Designing a minibinder against a Chitiniphilus universal stress protein

An exposed β-strand beside a helix poses a double chemical problem: a binder must satisfy the strand's backbone hydrogen bonds while fitting side chains against a mix of greasy and polar groups. Here the target is a universal stress protein from Chitiniphilus, and the binder has 65 residues. All structures and binding effects below come from computation, not experiment.

Target sequence: MLKILVPVDGSENAKRALAHVIELTQSGLPLQVHLLNVQSPLQSKISLNAIASQATLDAYFHELGDEALAAGLALLNQARVPYQYSVEFGPPAKTIVDEAQKRGCHRIVMGTRGFGLISNLVVGSIAYQVVHLSTLPVTLVQ

Starting binder: MSDEAEFTITLEGKDGSTAPLVVSISPKSGNEALTFYLPGGNGDLSDDELRKAIEQAFEWAKKKR

Structure prediction before any mutation:
């Protein structure tokens, strides 16, 4: 059975990446999904660290992660695709690759854009960093 | 499985070494999904050269359609 890591950030491009994987299941390929959201501690933590405890910040970022996962979980449930999910903290590309390896994934499927990009002609920095760091095949979905 | 096309882009590191980037095209998604793999590792490759190669692969996939 093929295990696929799908990182999502709540963007439409991430949803298209997940839809690609769901289409593979509907063509008869046996697979399961690990749906991942990565919260960046540097971008999120700097503005809040001076005011709140680490436990409060962790709970807040987990809630943001759950919100980012929500649409993907709904799609997986509707399609009856077996899945697990997690919210992880760290640098996005490294965290994606590390989580794929930790979970025994065979492949990463993710969007080319969506993590702050507007143009459909540009591959986002996270996407090519994942290709660069990964020991697994990486499918980029436009 | 479905039909797949596969090709290789040769990447050049700053030390003059080369590494293959293997690219697979999935016909089911047309040219919207490409799979990338670096079997030789990521050595001295620049992020910019890799980004250009990935973008070139997507342009190539459009032409094959």
């Amino acid at each position: 059975m093929l295990k696929i890591l799908v990182p999502v950030d709540g963007s439409e491009n991430a949803k298209r990446a997940l839809a690609h994987v769901i289409e593979l299941t509907q063509s008869g390929l046996p697979l399961q999904v690990h749906l991942l959201n990565v919260q960046s501690p540097l971008q999120s933590k700097i503005s809040l660290n001076a005011i709140a405890s680490q436990a409060t910040l962790d709970a807040y970022f987990h809630e943001l992660g759950d919100e980012a996962l929500a649409a993907g979980l709904a799609l997986l449930n509707q399609a009856r695709v077996p899945y697990q999910y997690s919210v992880e903290f760290g640098p996005p590309a490294k965290t994606i690759v590390d989580e794929a390896q930790k979970r025994g994934c065979h492949r990463i499927v993710m969007g080319t854009r969506g993590f702050g990009l507007i143009s459909n002609l540009v591959v986002g920095s996270i996407a090519y960093q994942v290709v660069h760091l990964s020991t697994l095949p990486v499918t980029l979905v436009q | 499985m479905s039909d797949e096309a596969e090709f290789t882009i040769t990447l050049e590191g700053k030390d003059g070494s080369t590494a293959p980037l293997v690219v697979s095209i999935s016909p089911k998604s047309g040219n919207e999904a490409l799979t990338f793999y670096l079997p030789g590792g990521n050595g001295d490759l620049s992020d910019d050269e890799l980004r250009k190669a990935i973008e070139q692969a997507f342009e190539w996939a459009k032409k094959k359609r």

In the starting model, the binder's third strand and the loop before it pair with target residues Val138 to Gln142, while the binder's helix lies across target Val123, Tyr128, Val131 and His132. Each candidate is made from the current lead and compared with it.

1. Problem: Tag the L21Y/R51K variant as predicted to be better, worse or tied. Solution: Much worse, so the starting design stays the lead. Binder Leu21, in the second strand, only grazes target Val131, while helix residue Arg51 rests against target Tyr128. The variant cannot be placed reliably on the target. Tyrosine may crowd the binder's fold, or lysine may miss arginine's flat contact with the ring, but the two effects cannot be separated.

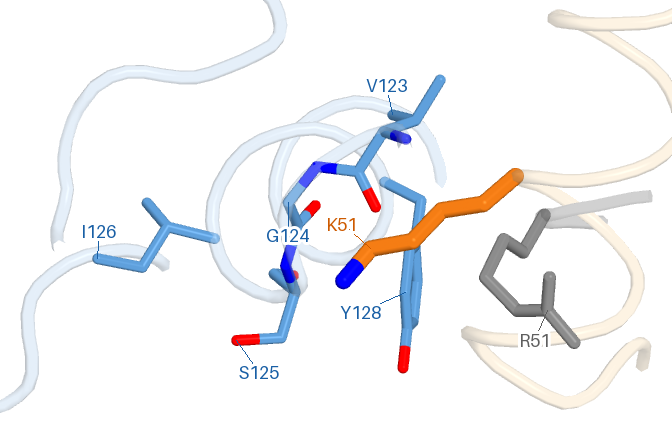
R51K near target Val123 and Tyr128, with the variant overlaid on the earlier pose, the old side chain gray, the new one orange and target residues blue. Here and below, any dashes link polar atoms that lie close in one sampled model; a bond that most other predictions lack is treated as absent in the text.

2. Problem: Is predicted binding preserved in the K28Q/E55V variant? Solution: Yes, essentially preserved, and the lead is unchanged. Binder loop residue 28 goes from no lasting contact to brushing target Glu23 and Ser27. On the helix, Val55 meets target Val123 as Glu55 did, suggesting that this contact uses the side chain's carbons and does not need its charge.

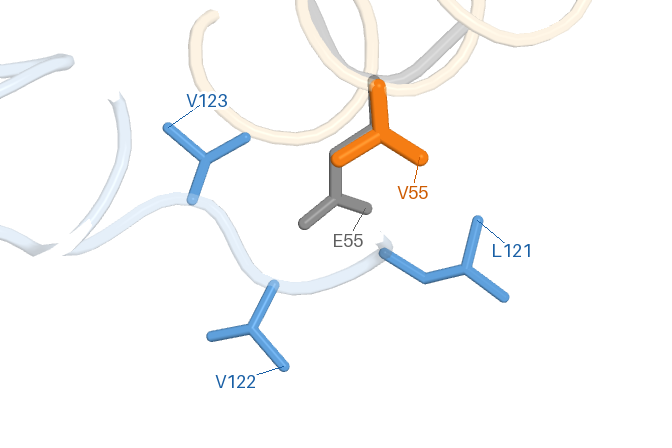
E55V beside target Leu121, Val122 and Val123.

3. Problem: Is the L50Q/F58A variant predicted to be a poorer binder than the current lead? Solution: Yes, far poorer, and it is dropped. In the binder's helix, Leu50 covers target Val131 and His132, and Phe58 covers Thr112, Leu140 and Gln142. With one made polar and the other cut to a methyl group, no dependable complex emerges. Lost hydrophobic packing is the likely cause.

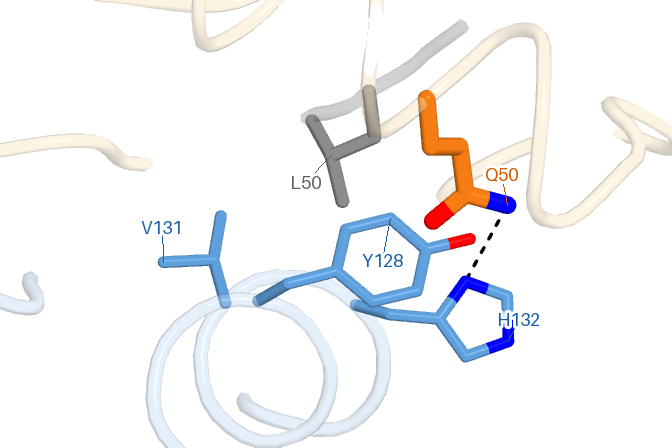
L50Q with target Tyr128, Val131 and His132.

4. Problem: Is L50V/K63A expected to bind better, worse or about the same? Solution: Better, and it becomes the current lead. Binder Val50 keeps leucine's contacts with target Val131 and His132, so a smaller hydrophobe seems sufficient. Helix position 63 is off the interface before and after, and binder Thr35 stops packing against target Thr139. These contacts do not explain the gain.

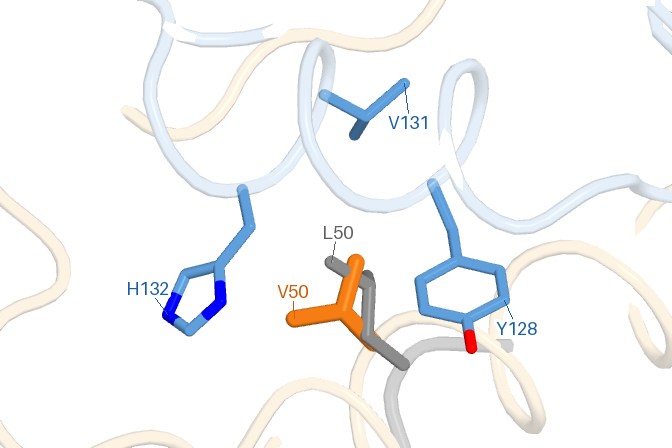
L50V with target Tyr128, Val131 and His132.

5. Problem: Does predicted binding survive A33I/F36V/Y37M/F58S? Solution: No, it falls sharply, and the lead stands. In the lead's pairing strand, Ala33 touches target Val141, Phe36 lies against Val131 and Leu140, and Tyr37 meets Leu136 and Pro137. The variant loses both of these aromatic rings along with the helix's Phe58, and its position on the target becomes uncertain. Too much nonpolar surface has probably been removed.

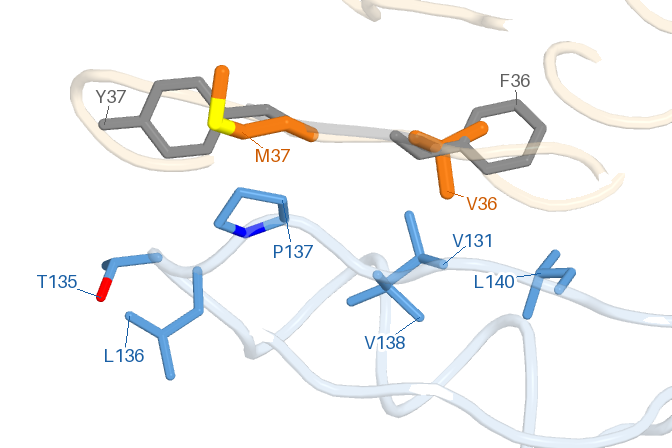
F36V and Y37M near target Val131, Leu136, Pro137 and Leu140.

6. Problem: Is A33V/K62R a poorer binder in the prediction? Solution: No, an equivalent one, and it is not kept. Binder Val33 retains the contact with target Val141 and also reaches His20. On the helix, Arg62 hydrogen-bonds to target Gln142, where lysine made no lasting contact. Extra contacts need not bring a gain, perhaps because exposed groups already interact well with water.

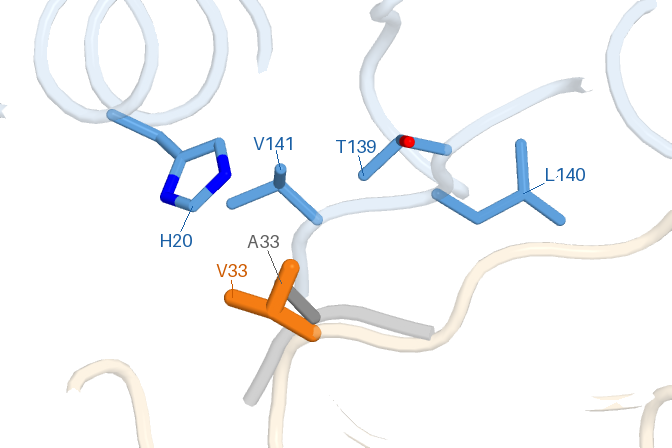
A33V among target His20, Thr139 and Val141.

7. Problem: Which tag fits the prediction for S26D/Y37H/N42R/L45V: better, worse or tie? Solution: Better, and all four replacements pass into the current lead. Binder His37 gives up tyrosine's contact with target Leu136, stays against Pro137 and hydrogen-bonds to the Thr135 backbone. In the binder's loops, Asp26 now grazes target His20, Arg42 only brushes His132 where asparagine had bonded to its backbone, and Val45 keeps leucine's main-chain bond to His132. The new histidine bond may help, but no replacement is tested alone.

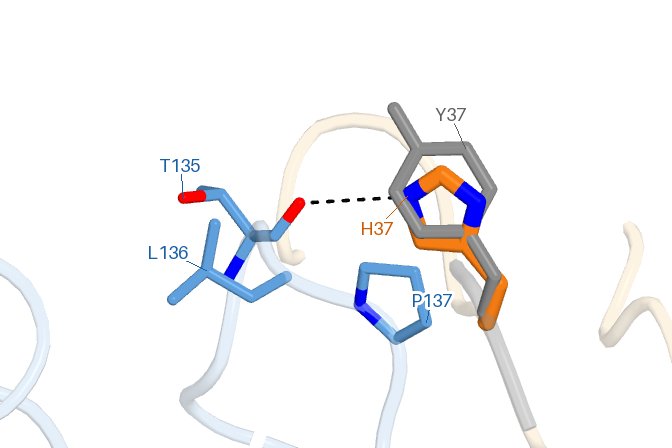
Y37H beside target Thr135, Leu136 and Pro137.

8. Problem: Is modelled binding preserved in F36W/L38F/V50L/E55L? Solution: No, it is greatly reduced, and the lead stays. Binder Trp36 keeps the old strand contacts and Leu50 additionally reaches target Tyr128. However, loop residue 38 trades its hold on target His132 for a faint touch on Val131, and Leu55 leaves Val123 to graze Leu121. Binder Ile54 and Phe58 both lose target Leu140, and the His37 hydrogen bond disappears. Despite some new contacts elsewhere, the added bulk plausibly pushes the helix out of place.

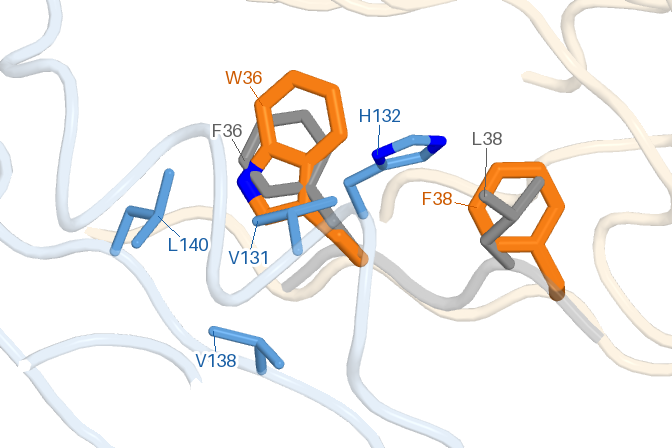
F36W and L38F near target Val131, His132, Val138 and Leu140.

9. Problem: Would K28I/L38S/D47E/R51F be expected to bind more poorly than the current lead? Solution: Yes, more poorly, so it is set aside. Binder Ile28 finds target Leu24, and Phe51 rests on Tyr128 as arginine did. But Ser38 loses leucine's contact with target His132, and Glu47, though touching Tyr128 and His132, lacks aspartate's hydrogen bond to the histidine. A looser grip on His132 is a reasonable explanation.

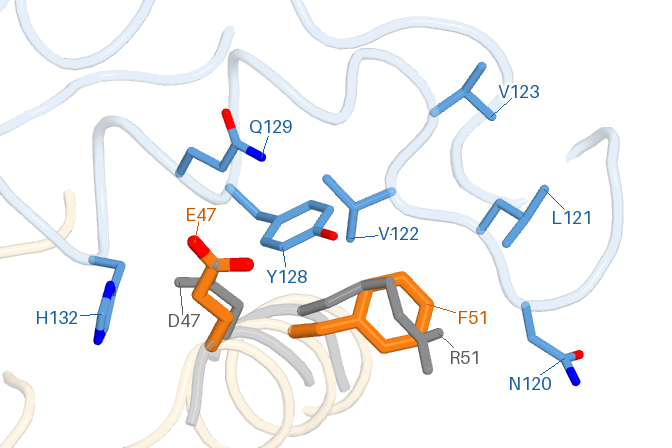
D47E and R51F near target Val123, Tyr128, Gln129 and His132.

10. Problem: Tag the prediction for I9V/E32L as better, worse or tie. Solution: Much worse, leaving the lead in place. Binder position 9, in the first strand, is away from the target either way, and loop residue Leu32 keeps glutamate's backbone bond with target Gln142. Elsewhere, binder Ala33 loses target Val141, His37 loses its bond to Thr135, and Leu38 moves from His132 to Val131. The binder seems to settle differently, though the replaced residues' own contacts do not show why.

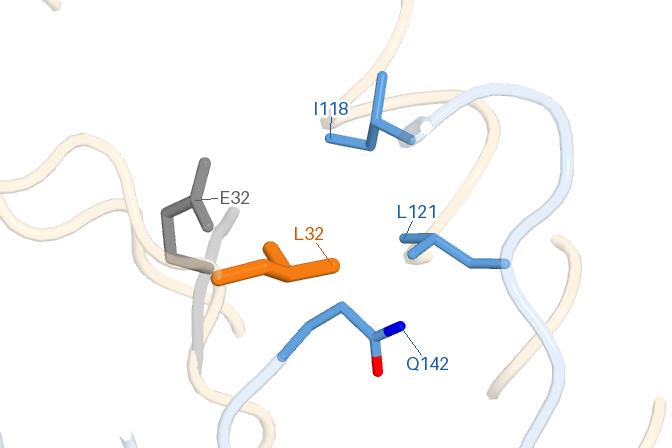
E32L near target Ile118, Leu121 and Gln142.

11. Problem: Does K28E/E32A/A33R/G41V retain its predicted binding? Solution: No, it drops steeply, and the lead is retained. Binder Arg33 leaves target Val141 for a hydrogen bond to His20 and a salt bridge with Glu23, while Ala32 still bonds to Gln142. Glu28 and Val41 lose the light contacts of their predecessors. Binder Leu38 and Val45 let go of target His132, and Asp26 sits near the like-charged Glu23. Replacing the flexible glycine may distort the loop over His132, costing more than the salt bridge returns.

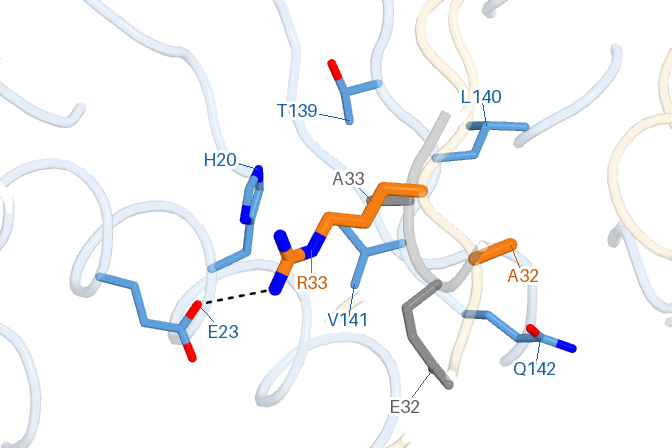
A33R and E32A near target His20, Glu23, Val141 and Gln142.

12. Problem: Is P20E/A33V computed to be a poorer binder than the current lead? Solution: Yes, much poorer, and it is discarded. Binder Ala33 touches target Val141 in the lead, whereas Pro20, in the second strand, has no lasting target contact. The variant yields no trustworthy docked arrangement. Since an earlier lead tolerated A33V alongside K62R, suspicion falls on P20E, perhaps acting through the binder's own fold.

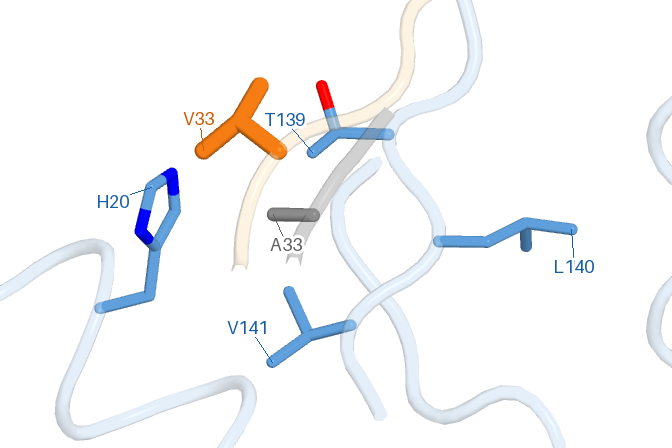
A33V near target His20 and Val141, with the variant overlaid on the earlier pose.

13. Problem: Is F36K/V45A predicted to come out better, worse or tied? Solution: Far worse, so the lead holds. Binder Phe36 normally nestles against target Val131 and Leu140, and Val45 bonds to His132 through its backbone. The variant finds no convincing placement. Alanine could still make a backbone bond, so the likelier cause is lysine's charge on a hydrophobic patch.

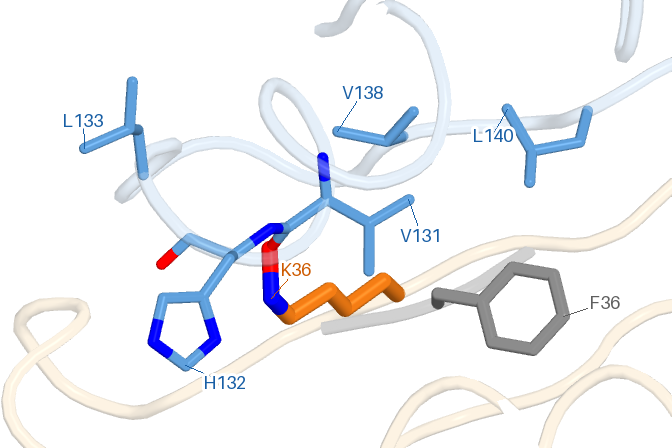
F36K among target Val131, His132, Val138 and Leu140.

14. Problem: Is predicted binding maintained with A33T/S46T/V50I/F58Y? Solution: No, it is reduced, and the lead is unchanged. Binder Thr33 shifts from target Val141 to His20, loop residue 46 still just brushes His132, and Ile50 adds a contact with Tyr128. Tyr58 keeps target Gln142 but exchanges packing against Thr112 and Leu140 for a hydrogen bond to the Leu140 backbone. That bond may be poor compensation for the lost nonpolar fit.

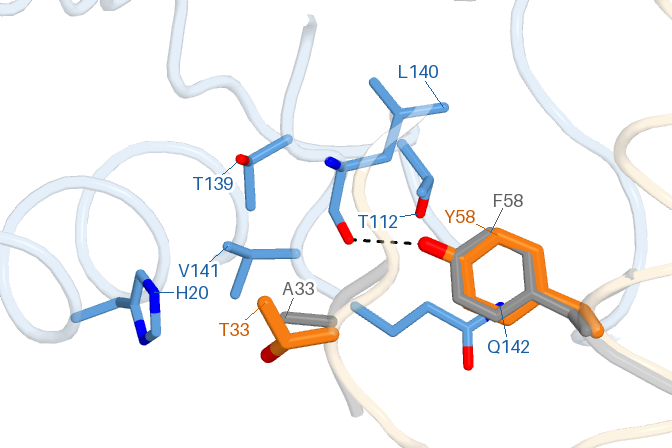
F58Y and A33T near target His20, Thr112, Leu140, Val141 and Gln142.

15. Problem: Does K28E/I54V/E55D/F58N make a poorer binder in the model? Solution: Yes, a far poorer one, and it is not kept. Binder Ile54 spans target Val123, Tyr128, Val131 and Leu140, but valine reaches only Tyr128. Asp55 loses Val123, and Asn58 replaces the ring's packing with a hydrogen bond to Gln142. Although Glu28 now meets target Leu24, the shortened helix side chains probably leave the hydrophobic patch poorly covered.

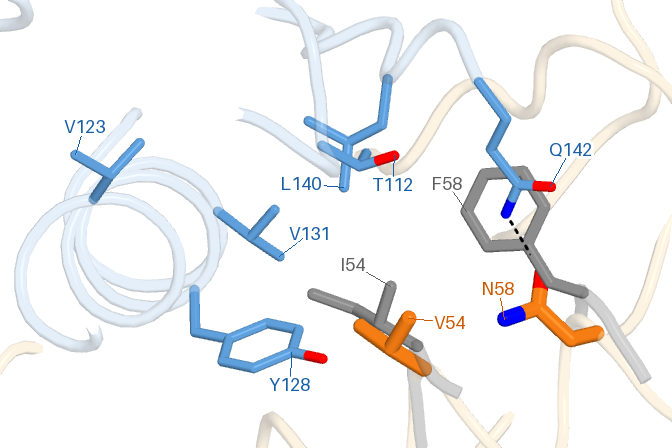
I54V and F58N near target Thr112, Val123, Tyr128, Val131, Leu140 and Gln142.

16. Problem: Choose better, worse or tie for the predicted binding of N31Q/I54K. Solution: Much worse, and the lead stays. Binder loop residue 31 loses its faint contact with target Gln142. Lys54 hydrogen-bonds to target Tyr128 and still touches Leu140, but abandons Val123 and Val131, while Phe58 slips off Leu140. Binder Arg42 gains a hold on target His132, yet this apparently cannot offset a charge placed among nonpolar groups.

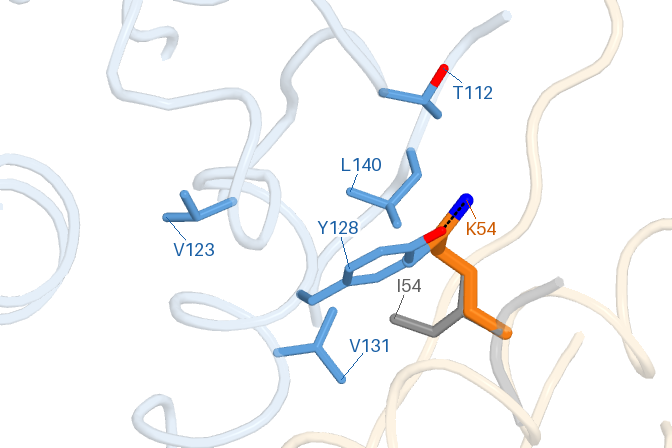
I54K among target Val123, Tyr128, Val131 and Leu140.

17. Problem: Is predicted binding preserved in the N31D/G43E variant? Solution: Preserved and improved, making it the current lead. Where asparagine only grazed target Gln142, binder Asp31 forms a hydrogen bond through its backbone. Loop residue 43 loses its slight touch on target His132, and binder His37 loses its contacts with Thr135 and Pro137. Better anchoring at the end of the paired strand may contribute, though neither replacement is isolated.

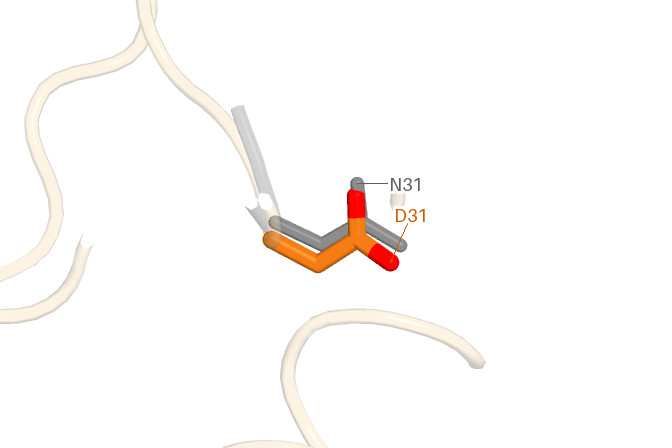
N31D, with no target residue close enough to be drawn.

This last lead is the best design overall. It carries S26D/N31D/Y37H/N42R/G43E/L45V/L50V/K63A, has a confidently modelled interface and is predicted to bind far better than the start.

Final binder: MSDEAEFTITLEGKDGSTAPLVVSIDPKSGDEALTFHLPGGREDVSDDEVRKAIEQAFEWAKAKR

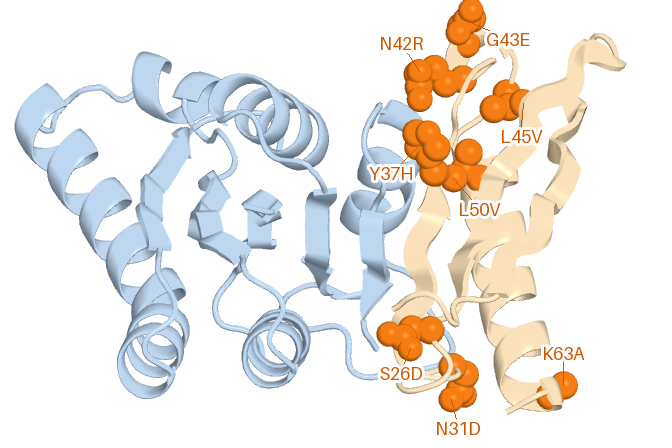
The final complex, with the target pale blue, the binder pale orange and the side chains that differ from the start shown as orange spheres.

What does this target want? The predictions favor a binder that pairs with its strand, with the backbones of binder residues 31, 32, 34 and 36 bonding to target Gln142, Leu140 and Val138, and binder Thr35 bonding to Thr139. Beside that strand they favor a close hydrophobic fit: phenylalanine at binder positions 36 and 58, isoleucine at 54 and a compact hydrophobe such as valine at 50, together covering target Val123, Val131 and Leu140. Target His132 is held by binder Leu38, the loop at Arg42 and Val45, and a short hydrogen-bonding Asp47, while Arg51 rests on Tyr128. Binder position 33 suits alanine or valine, and 55 accepts glutamate or valine.

The predictions disfavor charged, polar or shortened side chains at binder positions 36, 54 and 58, added bulk around them, and peripheral polar bonds bought at the cost of central packing. Residues away from the interface, such as binder Pro20, also deserve care. Because every candidate combines replacements, these preferences are inferred from the overall pattern.